Researcher: The target is a DUF2787 domain-containing protein, possibly just one domain of it: MKLVFDTERLLLPISTSLQDALNRVISESGKWTPMIQSAVFNFRDSSYSSENGGWHPVEIRLVRLYDQWIFDYITDFAYCGGPYPELIKEVDFNFSSGTASFSYVPELPITSSEVMEFYSMWESNFLSYVEMGVFDEIKVTVD

The starting design is a 65-residue minibinder: SRKEKLKKFLRSVFRFFTPTAGRKEMEEFDKKLDISEEELFEIAAKYFKEIFGLSEEDLEEWLEE

The two are predicted to dock like this:
């Protein structure tokens, strides 16, 4: 069994490669059941720190709508500078609010052509990092 | 400030294109940002357009928030 996505509700050009990657991750996690209503995917490089750099964590939330799945958000985090660095949302594609943001740039409508182009570049990079195996910790949380 | 907003934007651009950058690399990049606000604006406007397709007017509007 696998996640069946509602392609009619996609607000961004989300590739089938991303959908396939998420299905592989949840399948290998053993967390998929026919009763789950949401899934959160966390991709992490355990060596990532503000001091040494590394691959930025990514969080993706999916929610179930009837028998199909939709994206809730896709978020990329980075350490901010300063003496007490914190992980902050650096890139956020929020499907439920209909907005996207990049660092301190004001939120843009997620449906704008600019956001769609930026998303495609972000997704391509992310999928390349997943294929390279840079994320040594991948966790799935279901409800 | 406008100058700090411009620097924060350029740091985010650098992190996006150099995902493995740590403290040393960020500090070296920060040194390159020790320039005038007008120079920062010109560089930021270039990336604002190249990455987001947004105009200098859009950048000005954002800086005034």
């Amino acid at each position: 069994m696998k996640l069946v996505f509602d392609t009619e509700r996609l607000l961004l050009p989300i590739s089938t490669s991303l959908q396939d990657a998420l299905n592989r991750v949840i399948s290998e996690s053993g967390k998929w059941t026919p009763m789950i209503q949401s899934a959160v995917f966390n991709f992490r490089d355990s060596s990532y720190s503000s001091e040494n750099g590394g691959w930025h964590p990514v969080e993706i939330r999916l929610v179930r709508l009837y028998d199909q799945w939709i994206f809730d958000y896709i978020t990329d985090f980075a350490y901010c500078g300063g003496p007490y660095p914190e992980l902050i949302k650096e890139v956020d594609f929020n499907f439920s609010s209909g907005t996207a943001s990049f660092s301190y740039v004001p939120e843009l409508p997620i449906t704008s052509s600019e956001v769609m182009e930026f998303y495609s570049m972000w997704e391509s990079n992310f999928l390349s990092y997943v294929e390279m195996g840079v994320f040594d910790e991948i966790k799935v949380t279901v409800d | 400030s406008r100058k700090e907003k411009l620097k924060k934007f350029l740091r985010s651009v650098f992190r996006f294109f150099t995902p493995t950058a740590g403290r040393k690399e960020m500090e070296e990049f920060d040194k390159k940002l020790d320039i005038s606000e007008e120079e920062l604006f010109e560089i930021a406007a270039k990336y604002f357009k190249e990455i987001f397709g947004l105009s200098e007017e859009d950048l000005e509007e954002w800086l005034e928030e």

Where do they meet?

Modeller: At a largely aromatic surface that includes target F102, Y104, F118 and W122, along with acidic E90 and a loop carrying W55 and H56. Every structure and outcome here is computed, with no experimental confirmation. Each candidate adds binder mutations to the template, the best design so far.

Researcher: Binder K8 lies against target Y104, P19 meets W55 and hydrogen-bonds to H56, and E65 grazes P106. What would you expect from K8F, P19S and E65W?

Modeller: Expect weaker binding. No reliable pose emerges, so contacts cannot explain the loss.

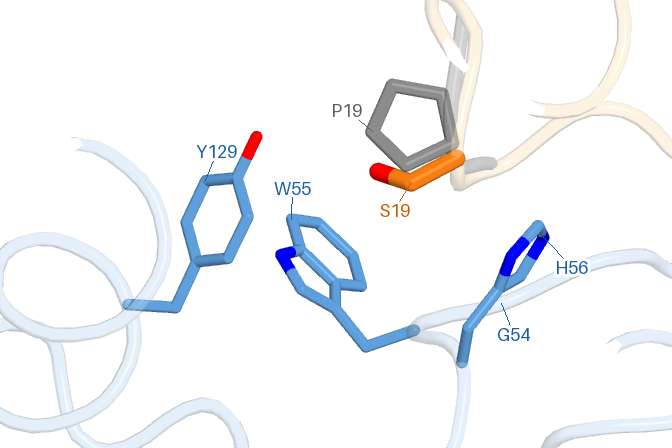
P19S beside target W55, H56 and Y129, with the old side chain gray, the new one orange and target residues blue. Here and below, any dashes link polar atoms that lie close in one sampled model; the text goes by what most predictions agree on, which may be fewer bonds.

Researcher: Binder V13 grazes target F102, R23 salt-bridges E51, and W62 covers Y104 through P106. Does V13L with R23P and W62Y make a stronger binder?

Modeller: No, it is predicted to be far weaker, with an uncertain pose. Proline may disrupt helix 2, though its effect isn't isolated.

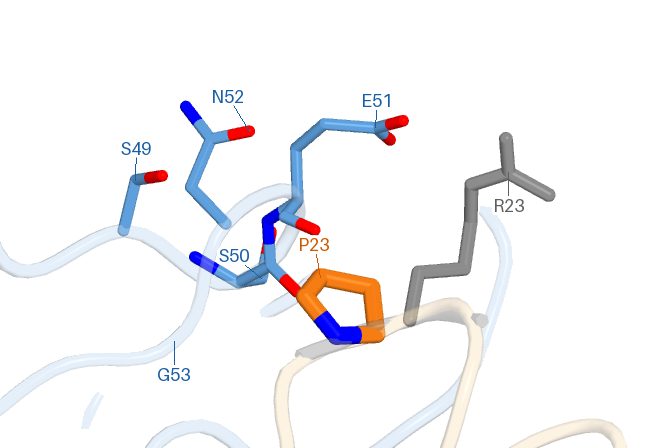
R23P laid onto the template's pose, near target S50 and E51.

Researcher: Binder T18 has no steady partner, T20 touches target W55, and L54 meets L108 and E114. How would T18F, T20D and L54I change the interaction?

Modeller: They are predicted to weaken it. The binder can't be placed reliably, leaving the cause open.

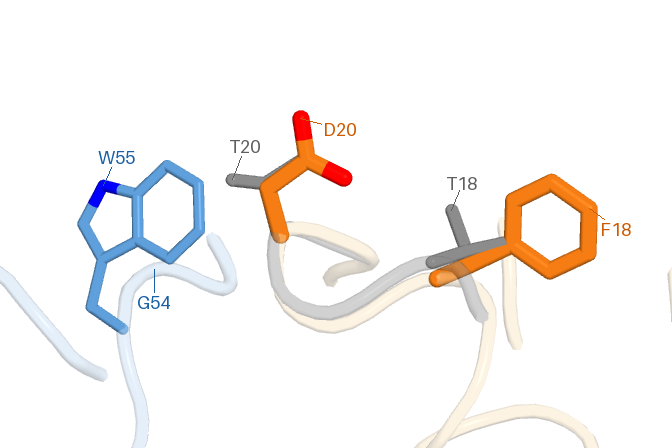
T20D and T18F beside target G54 and W55.

Researcher: Are V13F, L54P and E65R together beneficial, detrimental or neutral? V13 and E65 skim target F102 and P106, respectively, while L54 rests on L108 and E114.

Modeller: Detrimental, by prediction. Proline might distort the binder's loop, but there is no dependable pose to check.

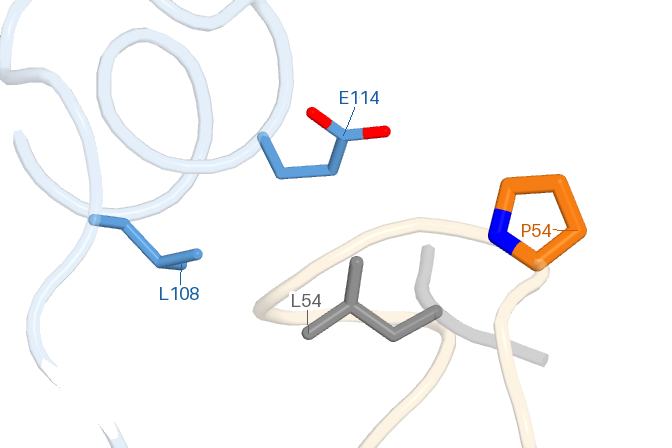
L54P beside target L108 and E114.

Researcher: Binder I51, in helix 3, presses against target F118. Should I51L count as a gain of binding?

Modeller: Yes, a predicted gain, and it becomes the template. Leucine only brushes target E114, F118 and M121, but binder V13 now meets target F102, and binder F52 reaches target L108. Leucine suits helices better than isoleucine and may help its neighbours settle.

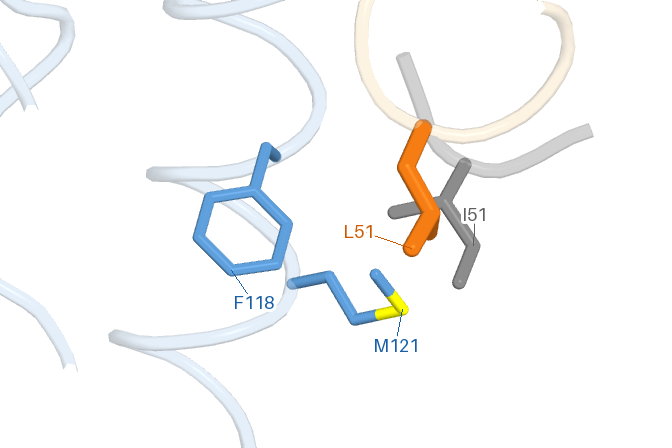
I51L beside target F118 and M121.

Researcher: Binder S12 hydrogen-bonds to target E90 and S103 and touches F102. Binder P19 meets target W55 and H56, and F48 meets V105. True or false: S12A, P19V and F48Y change binding very little.

Modeller: False; predicted binding improves greatly, and all three enter the template. A12 nestles against target F102 and Y104, and V19 reaches target Y129. Binder Y48 covers target V105 and P106 and hydrogen-bonds to the Y104 backbone, while binder W62 loses its bond there. The added hydroxyl plausibly helps, but this candidate can't apportion credit.

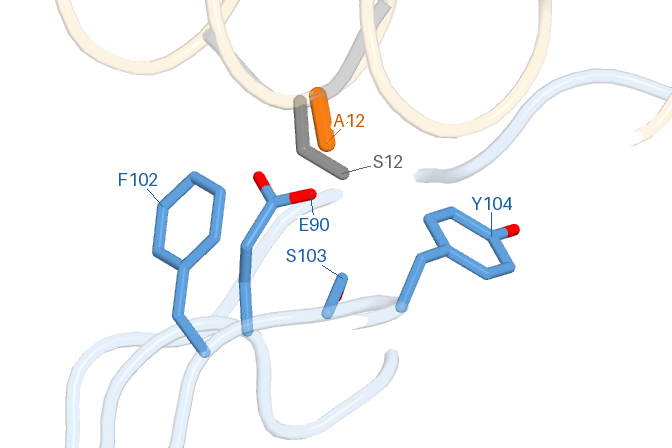
S12A among target E90, F102, S103 and Y104.

Researcher: Binder F16, in helix 1, sits among target F102, F118, M121 and W122. What would you expect from F16M?

Modeller: Expect roughly unchanged binding, so the template stays. Flexible methionine trades target M121 and W122 for E90, V91 and S103, while binder F9 and A12 lose target F102. Gains and losses seem to cancel.

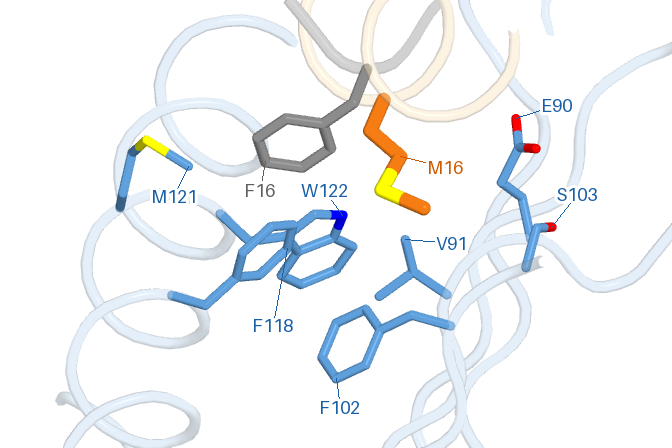
F16M among target E90, V91, F102, F118 and W122.

Researcher: Binder K8 touches target Y104, A12 touches F102 and Y104, and K32 has no steady partner. Is a candidate with K8E, A12S and K32E stronger than the template?

Modeller: No, much weaker in the prediction, although E8 gains a hydrogen bond to target Y104 and S12 gains one to target E90. Burying polar groups or adding negative charge against an acidic target may cost more than those bonds return.

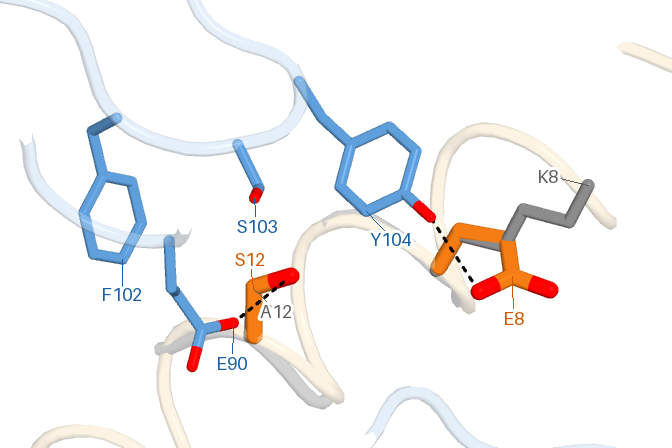
A12S and K8E near target E90, F102 and Y104.

Researcher: Binder T18 sits in a loop without lasting target contact. How would T18G change the interaction?

Modeller: It is predicted to weaken it sharply. Glycine finds no partner either, and binder Y48 slips off target P106. Those contacts hardly explain so large a drop.

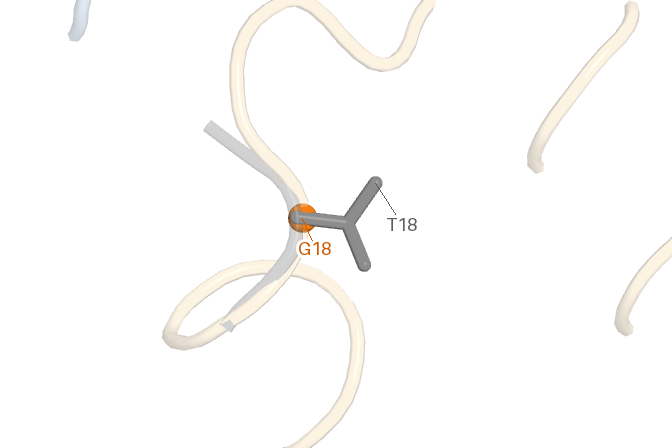
T18G, with no target residue close enough to draw.

Researcher: Binder F52, in helix 3, contacts target F102, V105, L108 and F118. Choose a label for F52L: beneficial, detrimental or neutral.

Modeller: Strongly detrimental, as modelled. Leucine loses target L108 while keeping the others, suggesting that this hydrophobic patch needs the larger ring to fill it.

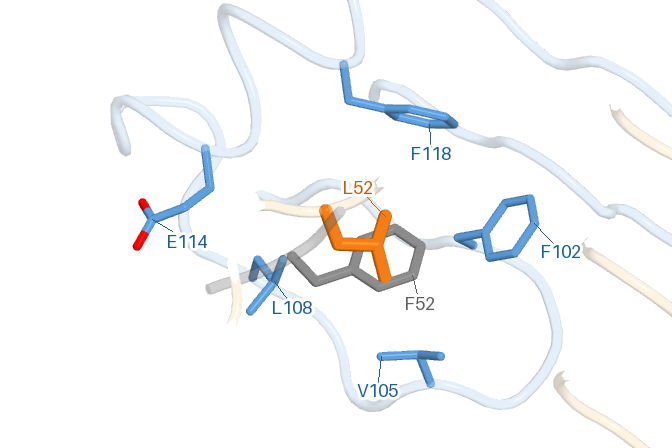
F52L among target F102, V105, L108 and F118.

Researcher: Binder Y48 bonds to the target's Y104 backbone and covers V105 and P106. Is Y48L a gain-of-binding mutation?

Modeller: No, predicted binding falls steeply. Leucine retains only target V105. Binder W62 regains its bond to target Y104, but that apparently can't replace tyrosine's ring and hydroxyl.

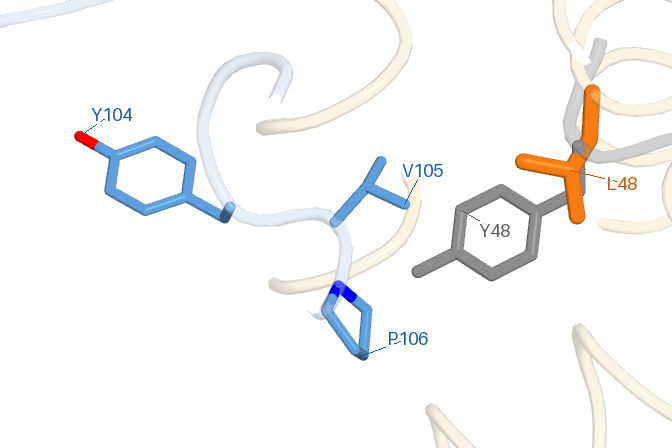
Y48L beside target Y104, V105 and P106.

Researcher: Binder R15, in helix 1, salt-bridges target E90. True or false: R15Y changes binding very little.

Modeller: False; modelled binding deteriorates badly. Tyrosine finds no steady partner, and the pose shifts, taking binder F9 and A12 off target F102. The charge pair probably helps position the helix.

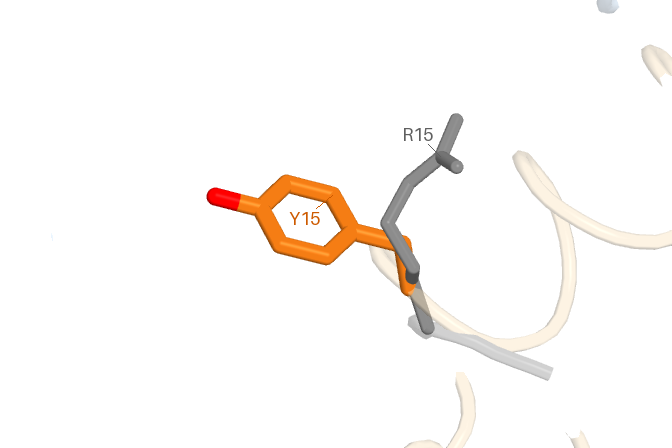
R15Y with the old binder laid onto the new pose and no target residue close enough to draw.

Researcher: Binder F16 contacts target F102, F118, M121 and W122, while binder Y48 holds target Y104 through P106. What would you expect from F16L with Y48S?

Modeller: Expect far weaker binding. The pose is unresolved, but removing both rings plausibly leaves too little hydrophobic packing.

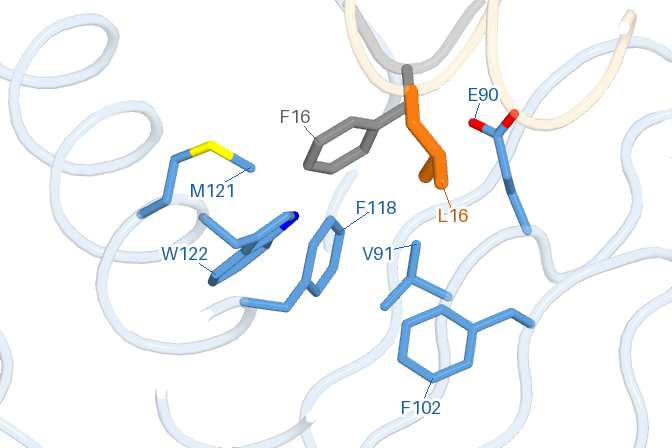
F16L among target F102, F118, M121 and W122.

Researcher: Binder R23 salt-bridges target E51, and binder L51 skims target E114, F118 and M121. Does R23Q with L51F bind more strongly?

Modeller: No, it is predicted to be weaker. Q23 keeps the backbone bonds to target S50 and E51 but loses the salt bridge, while F51 presses on target F118 and M121. Either lost charge or added bulk could be responsible.

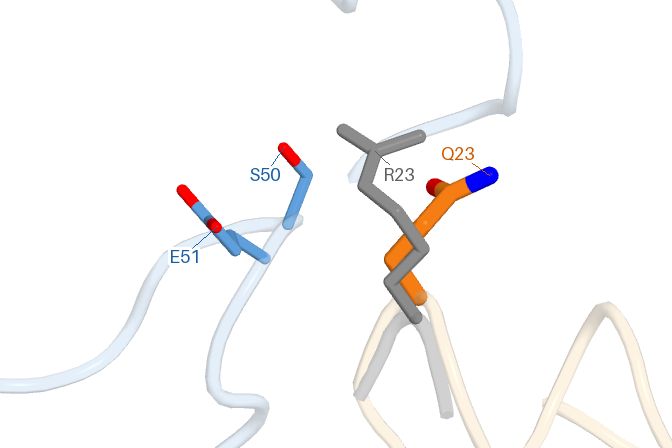
R23Q beside target S50 and E51.

Researcher: Binder F16 still sits among target F102, F118, M121 and W122, and T18 lacks a partner. How would F16M and T18G together change the interaction?

Modeller: They are predicted to strengthen it, and both join the template. M16 contacts target E90, V91, F102, S103 and F118, while G18 bonds backbone to backbone with target H56. Binder F17 also gains target F118. Separately, F16M is neutral and T18G very harmful, so methionine may let the loop adopt a shape that glycine suits.

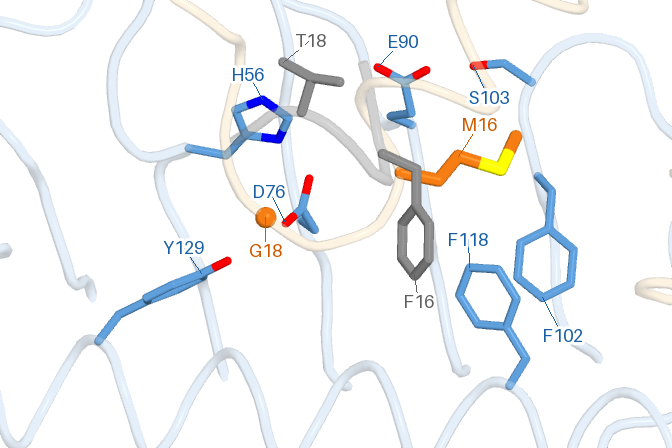
F16M and T18G near target H56, E90, F102 and F118.

Researcher: Binder F52 rests on target F102, V105, L108 and F118. Is F52D beneficial, detrimental or neutral?

Modeller: Severely detrimental in the prediction, with no trustworthy pose. A short, charged side chain is probably costly to bury in that oily patch.

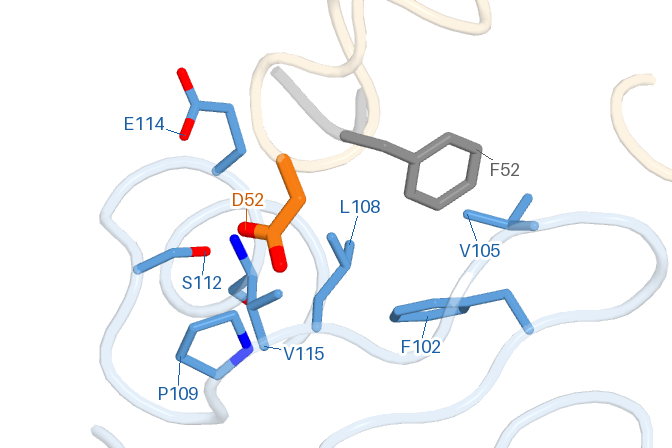
F52D laid onto the template's pose, near target F102, V105, L108 and E114.

Researcher: Binder M16 touches target E90, V91, F102, S103 and F118. Binder F17 meets target F118 and M121 and bonds to Y129. Do M16I and F17L gain binding?

Modeller: No, a large loss is predicted. The pose shifts: I16 contacts target V91, F118, W122 and N125, L17 keeps only M121, and the binder's loop loses contacts with target G54 and W55. Branched side chains may fit poorly here, though neither mutation is isolated.

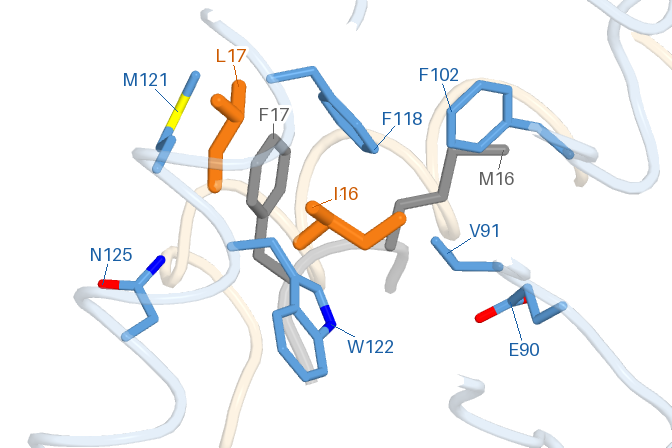
M16I and F17L near target V91, F118, M121, W122 and N125.

Researcher: Binder R15 touches target H56 and pairs with E90, while F52 covers target F102, V105, L108 and F118. True or false: R15K with F52D changes little.

Modeller: False; computed binding drops sharply, and the pose is uncertain. F52D does that alone, so this says little about lysine.

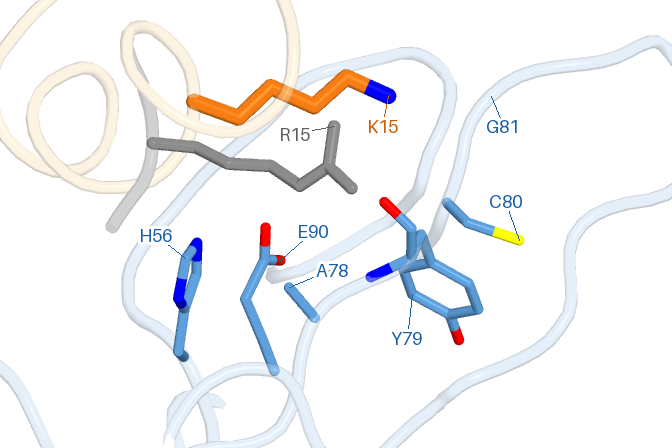
R15K laid onto the template's pose, near target H56 and E90.

Researcher: Binder G18 bonds to the target's H56 backbone, and F52 fills that same hydrophobic patch. What would you expect from G18K with F52R?

Modeller: Expect much weaker binding. No convincing pose appears. Burying a charge at 52 and losing glycine's flexibility could both contribute.

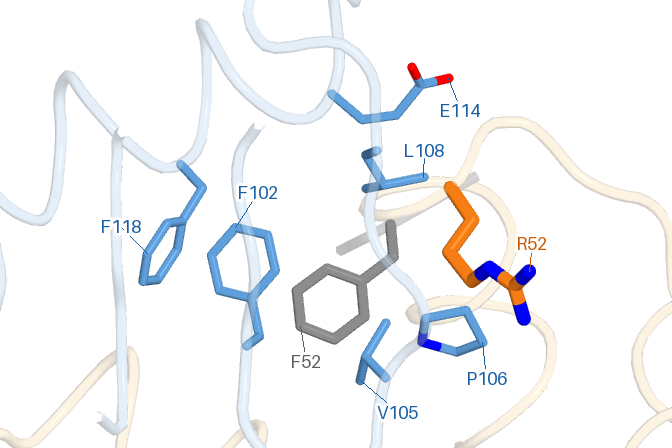
F52R among target F102, V105, L108 and F118.

Researcher: Which design comes out best?

Modeller: The one carrying S12A, F16M, T18G, P19V, F48Y and I51L. Its interface is confidently modelled, and it is predicted to bind far better than the start: SRKEKLKKFLRAVFRMFGVTAGRKEMEEFDKKLDISEEELFEIAAKYYKELFGLSEEDLEEWLEE

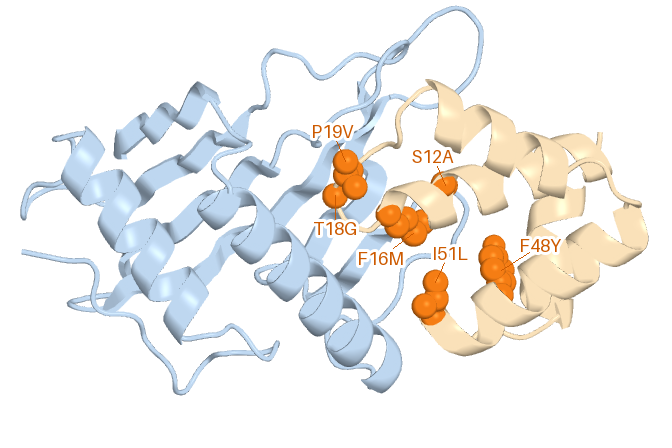
The final complex, with the target pale blue, the binder pale orange and side chains that differ from the start as orange spheres.

Researcher: What does this target want from a binder?

Modeller: The predictions favor aromatic anchors on helix 3: phenylalanine at 52 against target F102, V105, L108 and F118, and tyrosine at 48 bonding to the target's Y104 backbone. They also favor arginine at 15, paired with target E90. Single mutations support each of these.

Methionine at 16 and glycine at 18 are favored as a pair, with the binder's loop bonding to target H56, and leucine is preferred to isoleucine at 51. Binder A12, F17 and V19 supply nonpolar packing, though their individual worth is unresolved.

The predictions argue against shrinking either aromatic anchor, putting charge at 52, breaking the salt bridge at 15, or placing glycine at 18 while phenylalanine remains at 16.